The target is glutaredoxin: MSSKPKVVVWSKTGCHFCGEIKSYLESQNQPYENIQVDGNDALRDVLETKYGIRYVPVVEIGGDNKYEALLNPDLEELGKVLESYNQAV

The starting nanobody, numbered sequentially along its chain: EVQLVESGGGLVKPGGSLRLSCAASGFTLSRANNAWFRQAPGKEREFVSAISSDGRTRYADSVKGRFTISRDNAKNSLYLQMNSLRAEDTAVYYCAAWEFLSYSGFTERVRGYWGQGTLVTVSS

Backbone model:
Amino acid sequence: MSSKPKVVVWSKTGCHFCGEIKSYLESQNQPYENIQVDGNDALRDVLETKYGIRYVPVVEIGGDNKYEALLNPDLEELGKVLESYNQAV
Amino acid sequence: EVQLVESGGGLVKPGGSLRLSCAASGFTLSRANNAWFRQAPGKEREFVSAISSDGRTRYADSVKGRFTISRDNAKNSLYLQMNSLRAEDTAVYYCAAWEFLSYSGFTERVRGYWGQGTLVTVSS
Repeated sequence: MSSKPKVVVWSKTGCHFCGEIKSYLESQNQPYENIQVDGNDALRDVLETKYGIRYVPVVEIGGDNKYEALLNPDLEELGKVLESYNQAV
Repeated sequence: EVQLVESGGGLVKPGGSLRLSCAASGFTLSRANNAWFRQAPGKEREFVSAISSDGRTRYADSVKGRFTISRDNAKNSLYLQMNSLRAEDTAVYYCAAWEFLSYSGFTERVRGYWGQGTLVTVSS
């Protein structure tokens, strides 16, 4: 049995593709947490620390101790990764 | 099997020192970006310090000059030397690492790992 993974979306206002990612997750009934980086250099510094980038969107998927981050993913790749978590049942 | 295991937490008086350790297994820390984060009760997890794969270090303003991050590549371990501790430093401290993977499709993928945390309590 699997449960849906924890998902975090790093986004900003005016980011059309960030909106597409959120709409996709909602269409899949996938709960997610949103982190807005608007005007927040500290949050962009976190992205740089973790992933070496300062851009959005970034989608983090997984559990508390181990997760996978997709940097600026397309929706097809996001869907494949989410499907792999559902199939891990 | 990847693990990050923190140790070295404990109770210390204000002004004291502690050294936290994080032993990594299942991947090489020096090929990843590494960091310490902390979380005080009722607060969100916050950045403390980082060391990149190329060895560059960063510190949160609240800990600059008091904390030092280091990595021992031979032992595959990350350290945080904490000096001049204050009550405000009380938190669970987490070791974290981000390992870059091969591309899957056209999307760059990164695997992130967190330890279970070690409690640091600064109290008189």

All structures and binding changes described here are a computational model's predictions, not experimental observations.

The first candidate carried L101Y in the nanobody's CDR3 and ranked about level with the start. Leu101 had only grazed the target's Glu68, whereas tyrosine reached it with a hydrogen bond. An exposed glutamate is already well served by water, which may be why the extra bond brought no clear benefit. The starting sequence remained the working design.

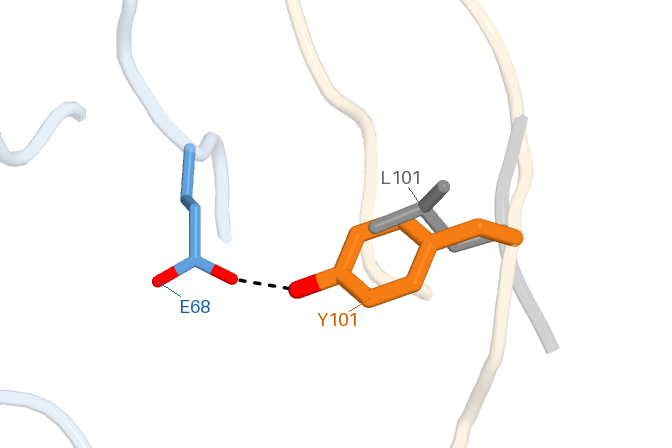
L101Y beside target Glu68, with the old side chain in gray, the new one in orange and the target residue in blue. In every panel, a dashed line is a polar contact in that particular model; some don't hold up in repeat predictions, and the text doesn't count them.

R109Y, also in CDR3, was predicted to bind more tightly. Arg109 had formed salt bridges with the target's Glu68 and Glu77 and rested against Leu70. Tyrosine gave up the bridges but kept Leu70, packed against Glu77 and Val81 on a target helix, and hydrogen-bonded to Glu77. Elsewhere, binder Thr107 gained a bond to the backbone of target Asn72, while binder Phe100 left target Tyr51. A ring that covers nonpolar surface and still offers a hydroxyl seemed to suit this mixed patch better than a positive charge. This became the working design.

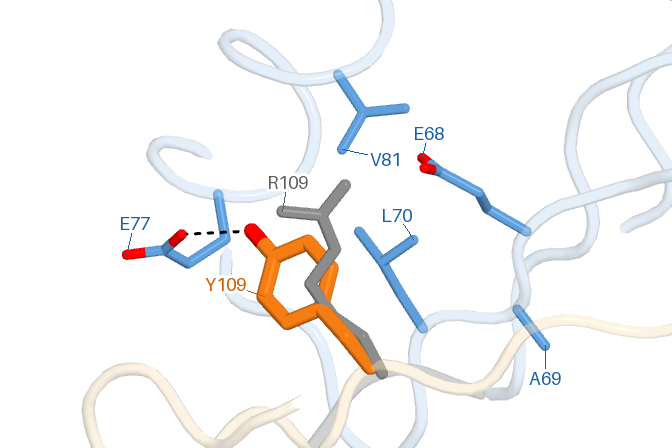
R109Y among target residues Glu68, Leu70, Glu77 and Val81.

The CDR3 mutation W98N gave a far poorer predicted binder. Trp98 had lain against the target's Lys50 and Tyr51 and hydrogen-bonded to Tyr67, spanning a helix and a strand. With asparagine, the nanobody could not be placed reliably on the target. A small amide can form hydrogen bonds, but it presumably could not replace the reach and broad face of the indole. Trp98 stayed.

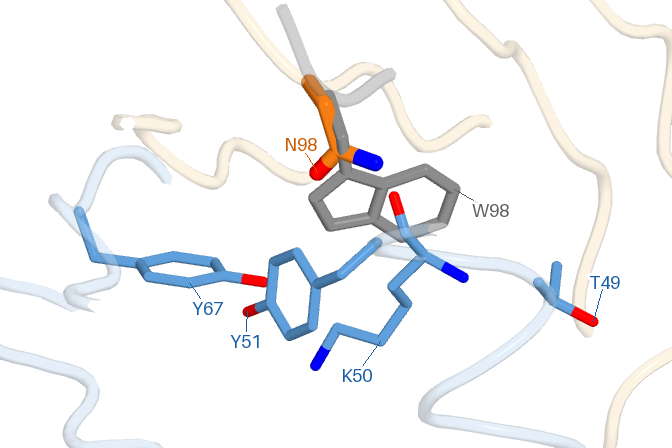
W98N overlaid on the earlier design's pose, with target Lys50, Tyr51 and Tyr67.

With Y113Q, at the end of CDR3, the candidate ranked far higher. Both tyrosine and glutamine packed against the target's Lys66, so that contact alone did not explain the gain. The differences lay nearby: binder Val2 now touched Lys66, and binder Arg111 lost both a close approach to that lysine and a salt bridge with target Glu68. Relief of repulsion between two positive charges may have contributed. Y113Q was carried forward alongside R109Y.

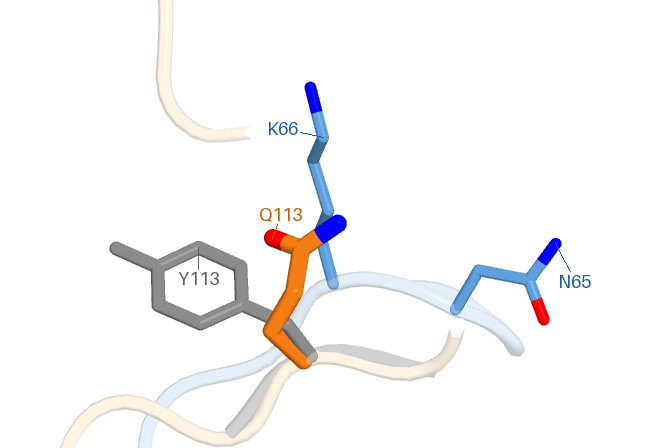
Y113Q next to target Asn65 and Lys66.

Next came V110I in CDR3, which was expected to be a much weaker binder. Like valine, isoleucine packed against the target's Tyr51 and Leu71 and made a backbone-to-backbone hydrogen bond with Ala69, so the contacts offered no explanation. One possibility is that valine already filled the available space, leaving even one more carbon hard to accommodate. The working design kept Val110.

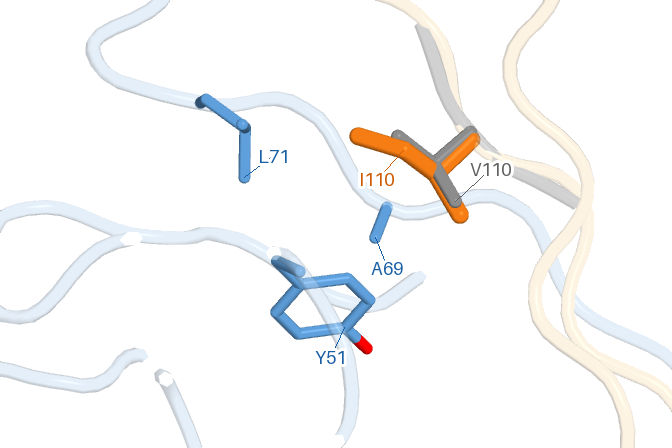
V110I with target Tyr51, Ala69 and Leu71.

T57I/S102R, which changed CDR2 and CDR3 together, produced a better predicted binder. Position 57 had no lasting contact with the target as either threonine or isoleucine. Ser102 had none either, and Arg102 merely brushed the target's Glu68. Attraction between those opposite charges could have helped, as could an effect of Ile57 within the nanobody, but neither mutation was tried alone. Both entered the working design.

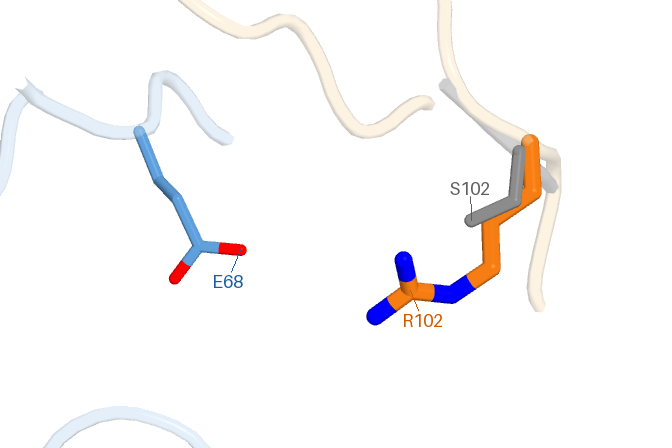
S102R near target Glu68.

The CDR2 mutation R58K left the ranking essentially unchanged. In the starting complex, Arg58 had made a salt bridge with the target's Asp45 and a hydrogen bond to Thr49, but in the working design it hardly reached either. Lysine formed a salt bridge with target Glu48 instead. Charge pairing at this spot apparently counted for little, and the mutation was not kept.

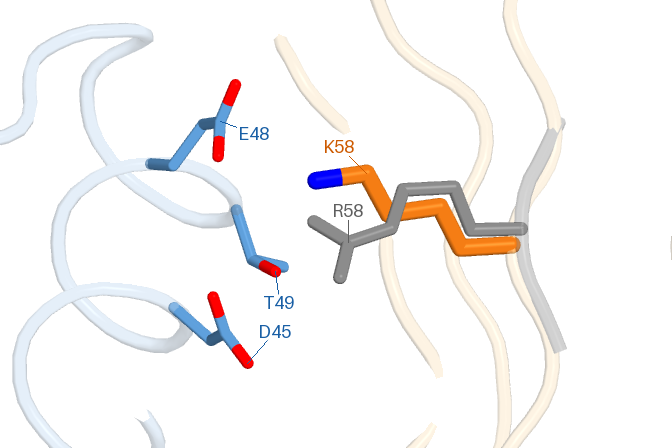
R58K alongside target Asp45, Glu48 and Thr49.

A candidate with G112V in CDR3 was predicted to bind far more weakly. Gly112 had paired its backbone with that of Tyr67 on the target's strand, and the valine variant yielded no trustworthy bound arrangement. Glycine allows close approach and backbone angles that a branched residue disfavors, so either crowding or strain could have upset the pairing. Glycine was retained.

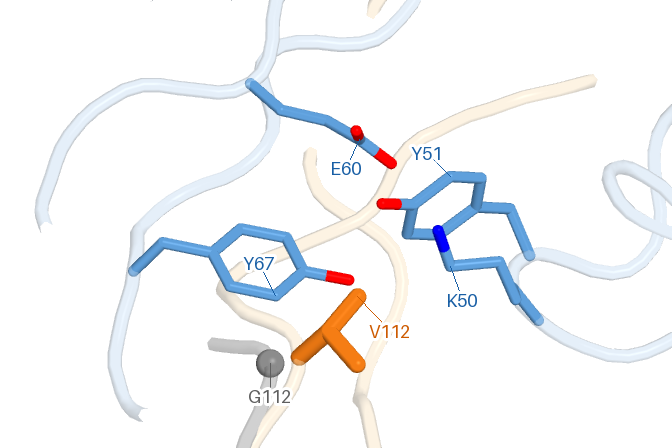
G112V superimposed on the earlier design's pose, with target Lys50, Tyr51, Glu60 and Tyr67.

The CDR3 pair S104E/Y109F ranked much worse. Ser104 and Tyr109 had each hydrogen-bonded to the target's Glu77. Glu104 made no stable contact, and Phe109 lay against target Glu68 and Leu70, away from Glu77 and Val81. Binder Thr107 also lost its hold on target Asn72 and Glu77. Removing two hydroxyl donors while bringing in a negative charge plausibly made the loop a poor partner for Glu77, though each mutation's share could not be separated. Neither was adopted.

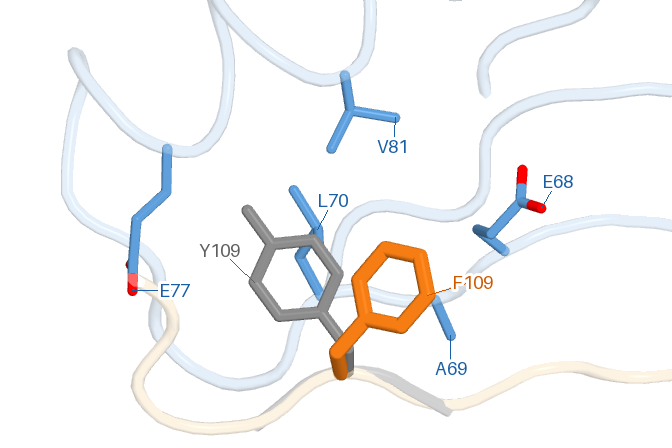
Y109F with target Glu68, Leu70, Glu77 and Val81.

Combining CDR1 and CDR3 mutations in N33S/W98L made for a far poorer predicted binder. Asn33 had hydrogen-bonded to the backbone of target Lys50, a residue that Trp98 also packed against. No dependable complex emerged for the variant. Serine may have been too short for the backbone bond, and leucine lacks both the flat ring and the hydrogen-bond donor of tryptophan. Either could have been responsible, and the pair was dropped.

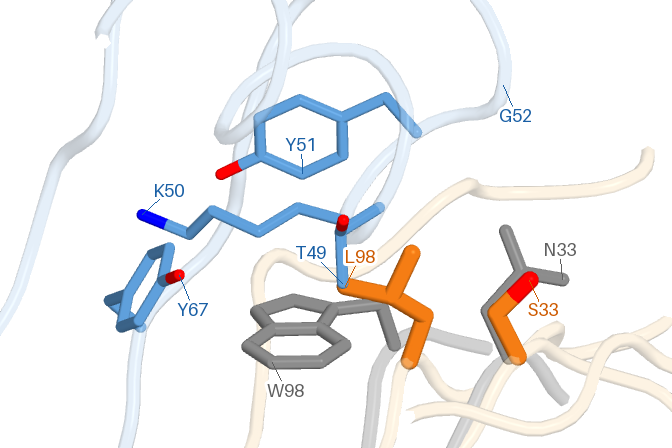
N33S/W98L placed on the earlier design's pose, with target Thr49, Lys50, Tyr51 and Tyr67.

T107S, in the middle of CDR3, ranked far lower. Thr107 had done two jobs, packing against the target's Leu70, Pro73 and Glu77 while hydrogen-bonding to the loop backbone at Asn72 and Asp74. Serine made only a bond from its own backbone to Glu77. Binder Ser104 and Tyr109 lost their bonds to that glutamate, and new contacts from Phe100, Phe106 and Tyr109 did not compensate. Since serine retains the hydroxyl, threonine's methyl group probably supplied packing and helped hold the side chain in position. Thr107 stayed.

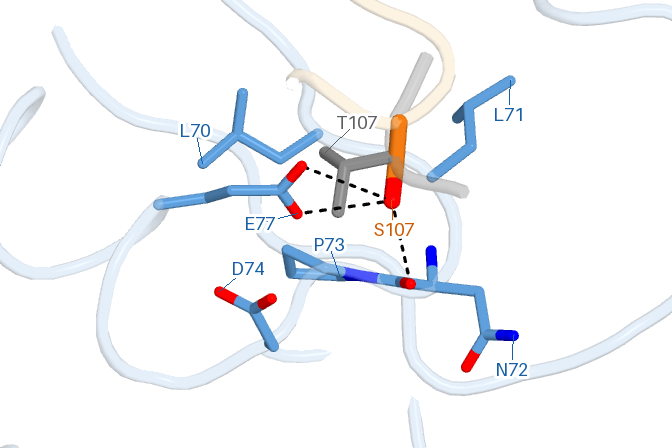
T107S beside target Leu70, Asn72, Pro73, Asp74 and Glu77.

W98F/Y109R, which put the original arginine back in CDR3 along with a smaller ring at 98, was expected to be a much weaker binder. Phe98 still touched the target's Lys50 but lost Tyr51 and the bond to Tyr67. Arg109 recovered its salt bridge with target Glu68 and kept Leu70, without engaging Glu77 or Val81. Binder Phe37 picked up target Val46 and Thr49, to no net advantage. Arginine had already ranked below tyrosine, so it likely accounted for part of the drop. The working design was unchanged.

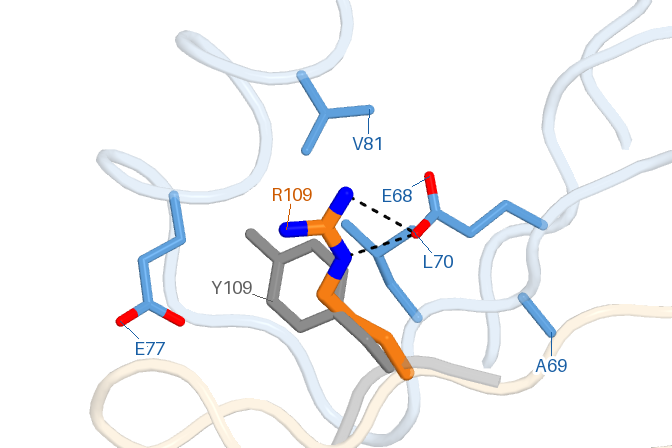
Y109R among target Glu68, Leu70, Glu77 and Val81.

The single mutation Y109N also ranked much lower. Asparagine touched only the target's Leu70, losing Glu77 and Val81. Binder Ser104 let go of Glu77 too, and Thr107 lost both bonds to the target loop. A polar group alone was evidently not enough here, which suggested that tyrosine's length and ring also helped seat its neighbors. Tyr109 was kept.

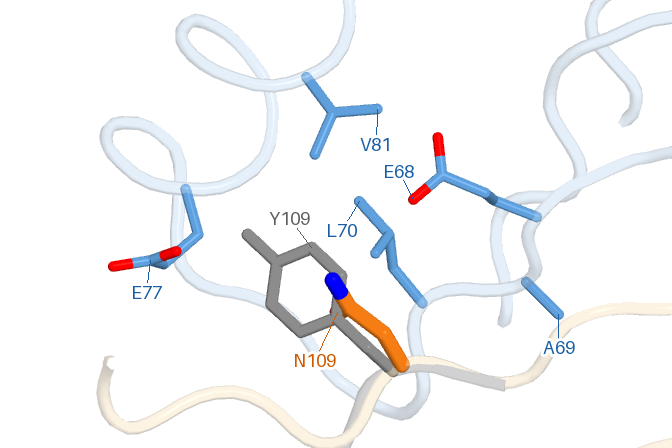
Y109N shown with target Leu70, Glu77 and Val81.

With R56H in CDR2, predicted binding was about the same. Neither arginine nor histidine made a persistent contact with the target, consistent with a position where size and charge mattered little. The mutation was not carried forward.

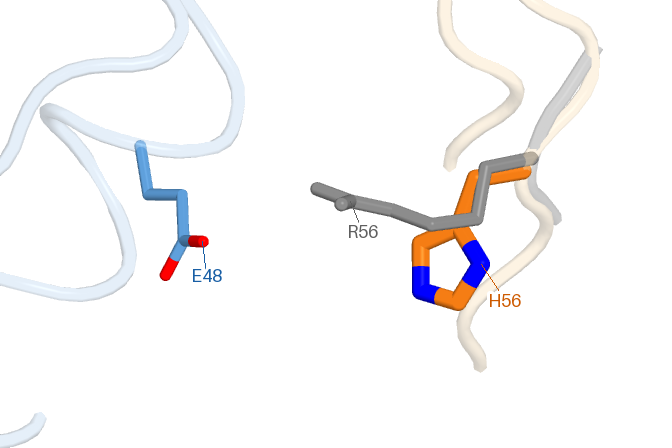
R56H and target Glu48.

The CDR3 double mutation W98R/E108R was predicted to bind much more weakly, and no convincing placement was found for it. Trp98 had engaged the target's Lys50, Tyr51 and Tyr67, while Glu108 had packed against Leu71 and paired with its backbone. Arginine at 98 would remove the aromatic surface and set a positive charge near Lys50, a plausible cause, although this candidate alone could not apportion the loss. It was set aside.

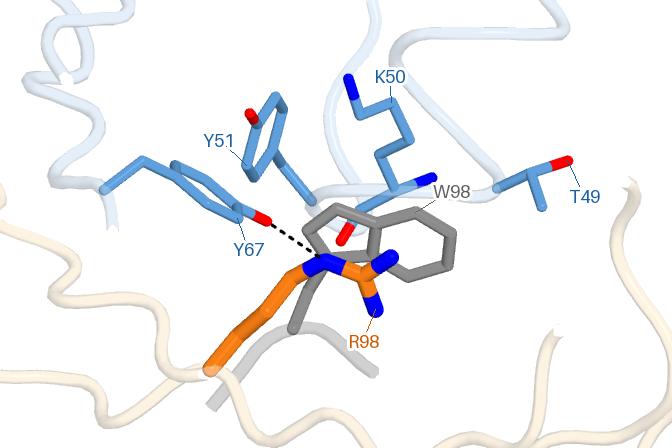
W98R with target Thr49, Lys50, Tyr51 and Tyr67.

W98F/S104H, again within CDR3, ranked lower than the working design. His104 preserved serine's hydrogen bond to the target's Glu77 and added packing against it. Phe98 once more held only target Lys50, without Tyr51 or Tyr67. The lost contacts pointed toward the smaller ring, which has no NH to donate, but a cost from histidine could not be excluded. Neither mutation was kept.

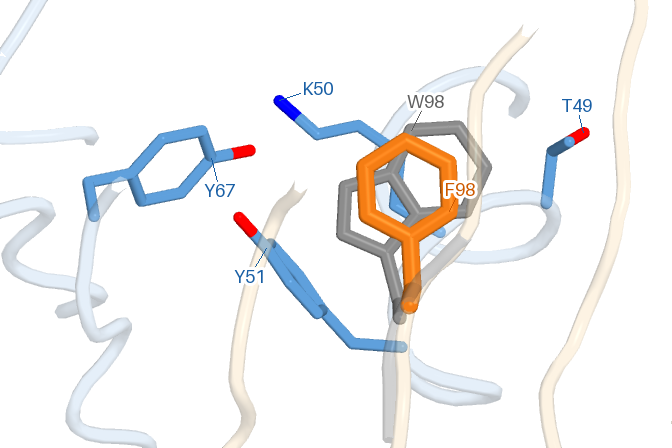
W98F beside target Lys50, Tyr51 and Tyr67.

On its own, E108R ranked on a par with the working design. Arginine kept both the packing against target Leu71 and the backbone hydrogen bond to it. An interaction made through the main chain can tolerate very different side chains, which probably explained why reversing the charge did so little. It also implicated W98R as the main liability in W98R/E108R. Glu108 remained.

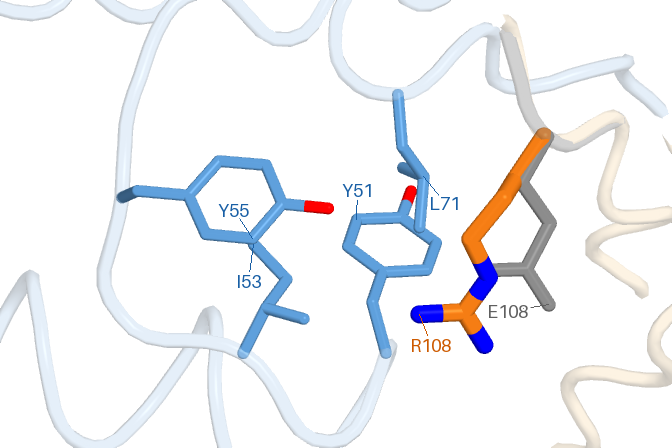
E108R with target Tyr51, Ile53, Tyr55 and Leu71.

T107L in CDR3 was expected to be a far weaker binder. Leucine touched only the target's Glu77, giving up threonine's contacts with Leu70 and Pro73 and its bonds to Asn72 and Asp74. Binder Glu108 came away from target Leu71, and binder Ser104 lost its bond to Glu77. Taken with T107S, this suggested a site that needed both a hydroxyl and a compact, branched shape. The mutation was discarded.

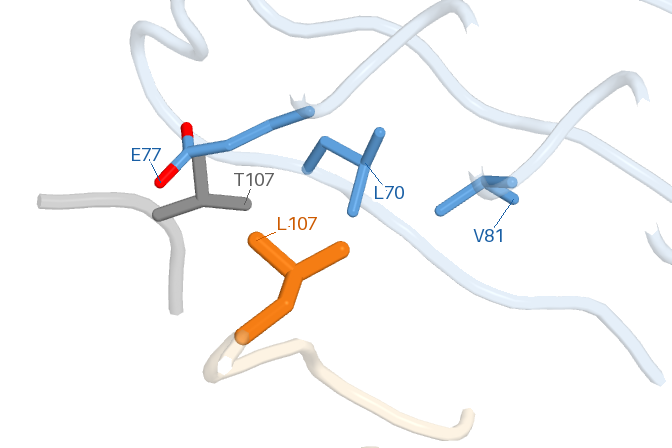
T107L with target Leu70, Glu77 and Val81, the earlier binder overlaid on the new pose.

The best design overall carried T57I/S102R/R109Y/Y113Q. It ranked far higher than the start, and its interface was predicted with confidence.

Its sequence: EVQLVESGGGLVKPGGSLRLSCAASGFTLSRANNAWFRQAPGKEREFVSAISSDGRIRYADSVKGRFTISRDNAKNSLYLQMNSLRAEDTAVYYCAAWEFLRYSGFTEYVRGQWGQGTLVTVSS

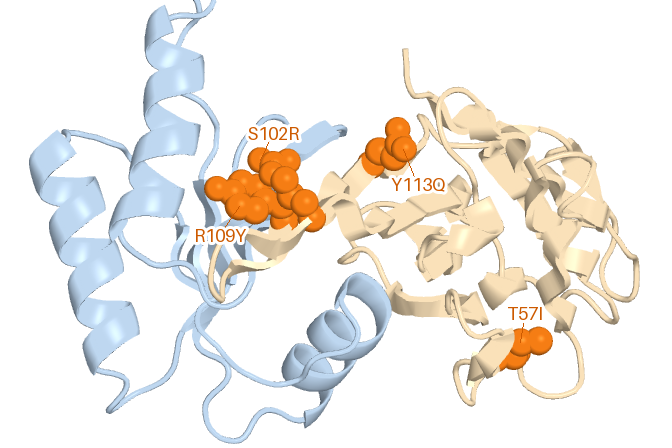
The whole final complex, with the target in pale blue, the binder in pale orange and side chains that differ from the start as orange spheres.

Against this glutaredoxin, the predictions favored a binder that ran CDR3 along the target's strand and the loop just before it. The backbones of binder Glu108, Val110, Gly112 and framework Trp114 paired with target Leu71, Ala69, Tyr67 and Asn65, respectively. Position 108 accepted either charge, but added bulk at 110 or 112 was heavily penalized, leaving valine and glycine as the preferred residues.

Three binder side chains appeared to anchor that pairing, each combining packing with hydrogen bonding. Tryptophan was favored at 98, against target Lys50, Tyr51 and Tyr67, and every candidate that replaced it ranked lower. Threonine at 107 suited the target's Asn72 to Asp74 loop, where neither serine nor leucine could substitute. Tyrosine at 109 covered target Leu70 and Val81 and shared Glu77 with binder Ser104. Glutamine was also strongly preferred to tyrosine at 113, near target Lys66, for less certain reasons.

The predictions argued against shrinking those anchors, crowding the paired strand or stripping hydrogen-bond donors from around target Glu77. They gave little reward for an isolated new hydrogen bond at binder position 101 or a salt bridge at 58. What they favored most was a closely fitted CDR3 backbone, held by side chains with both the shape and the polar group to match their sites.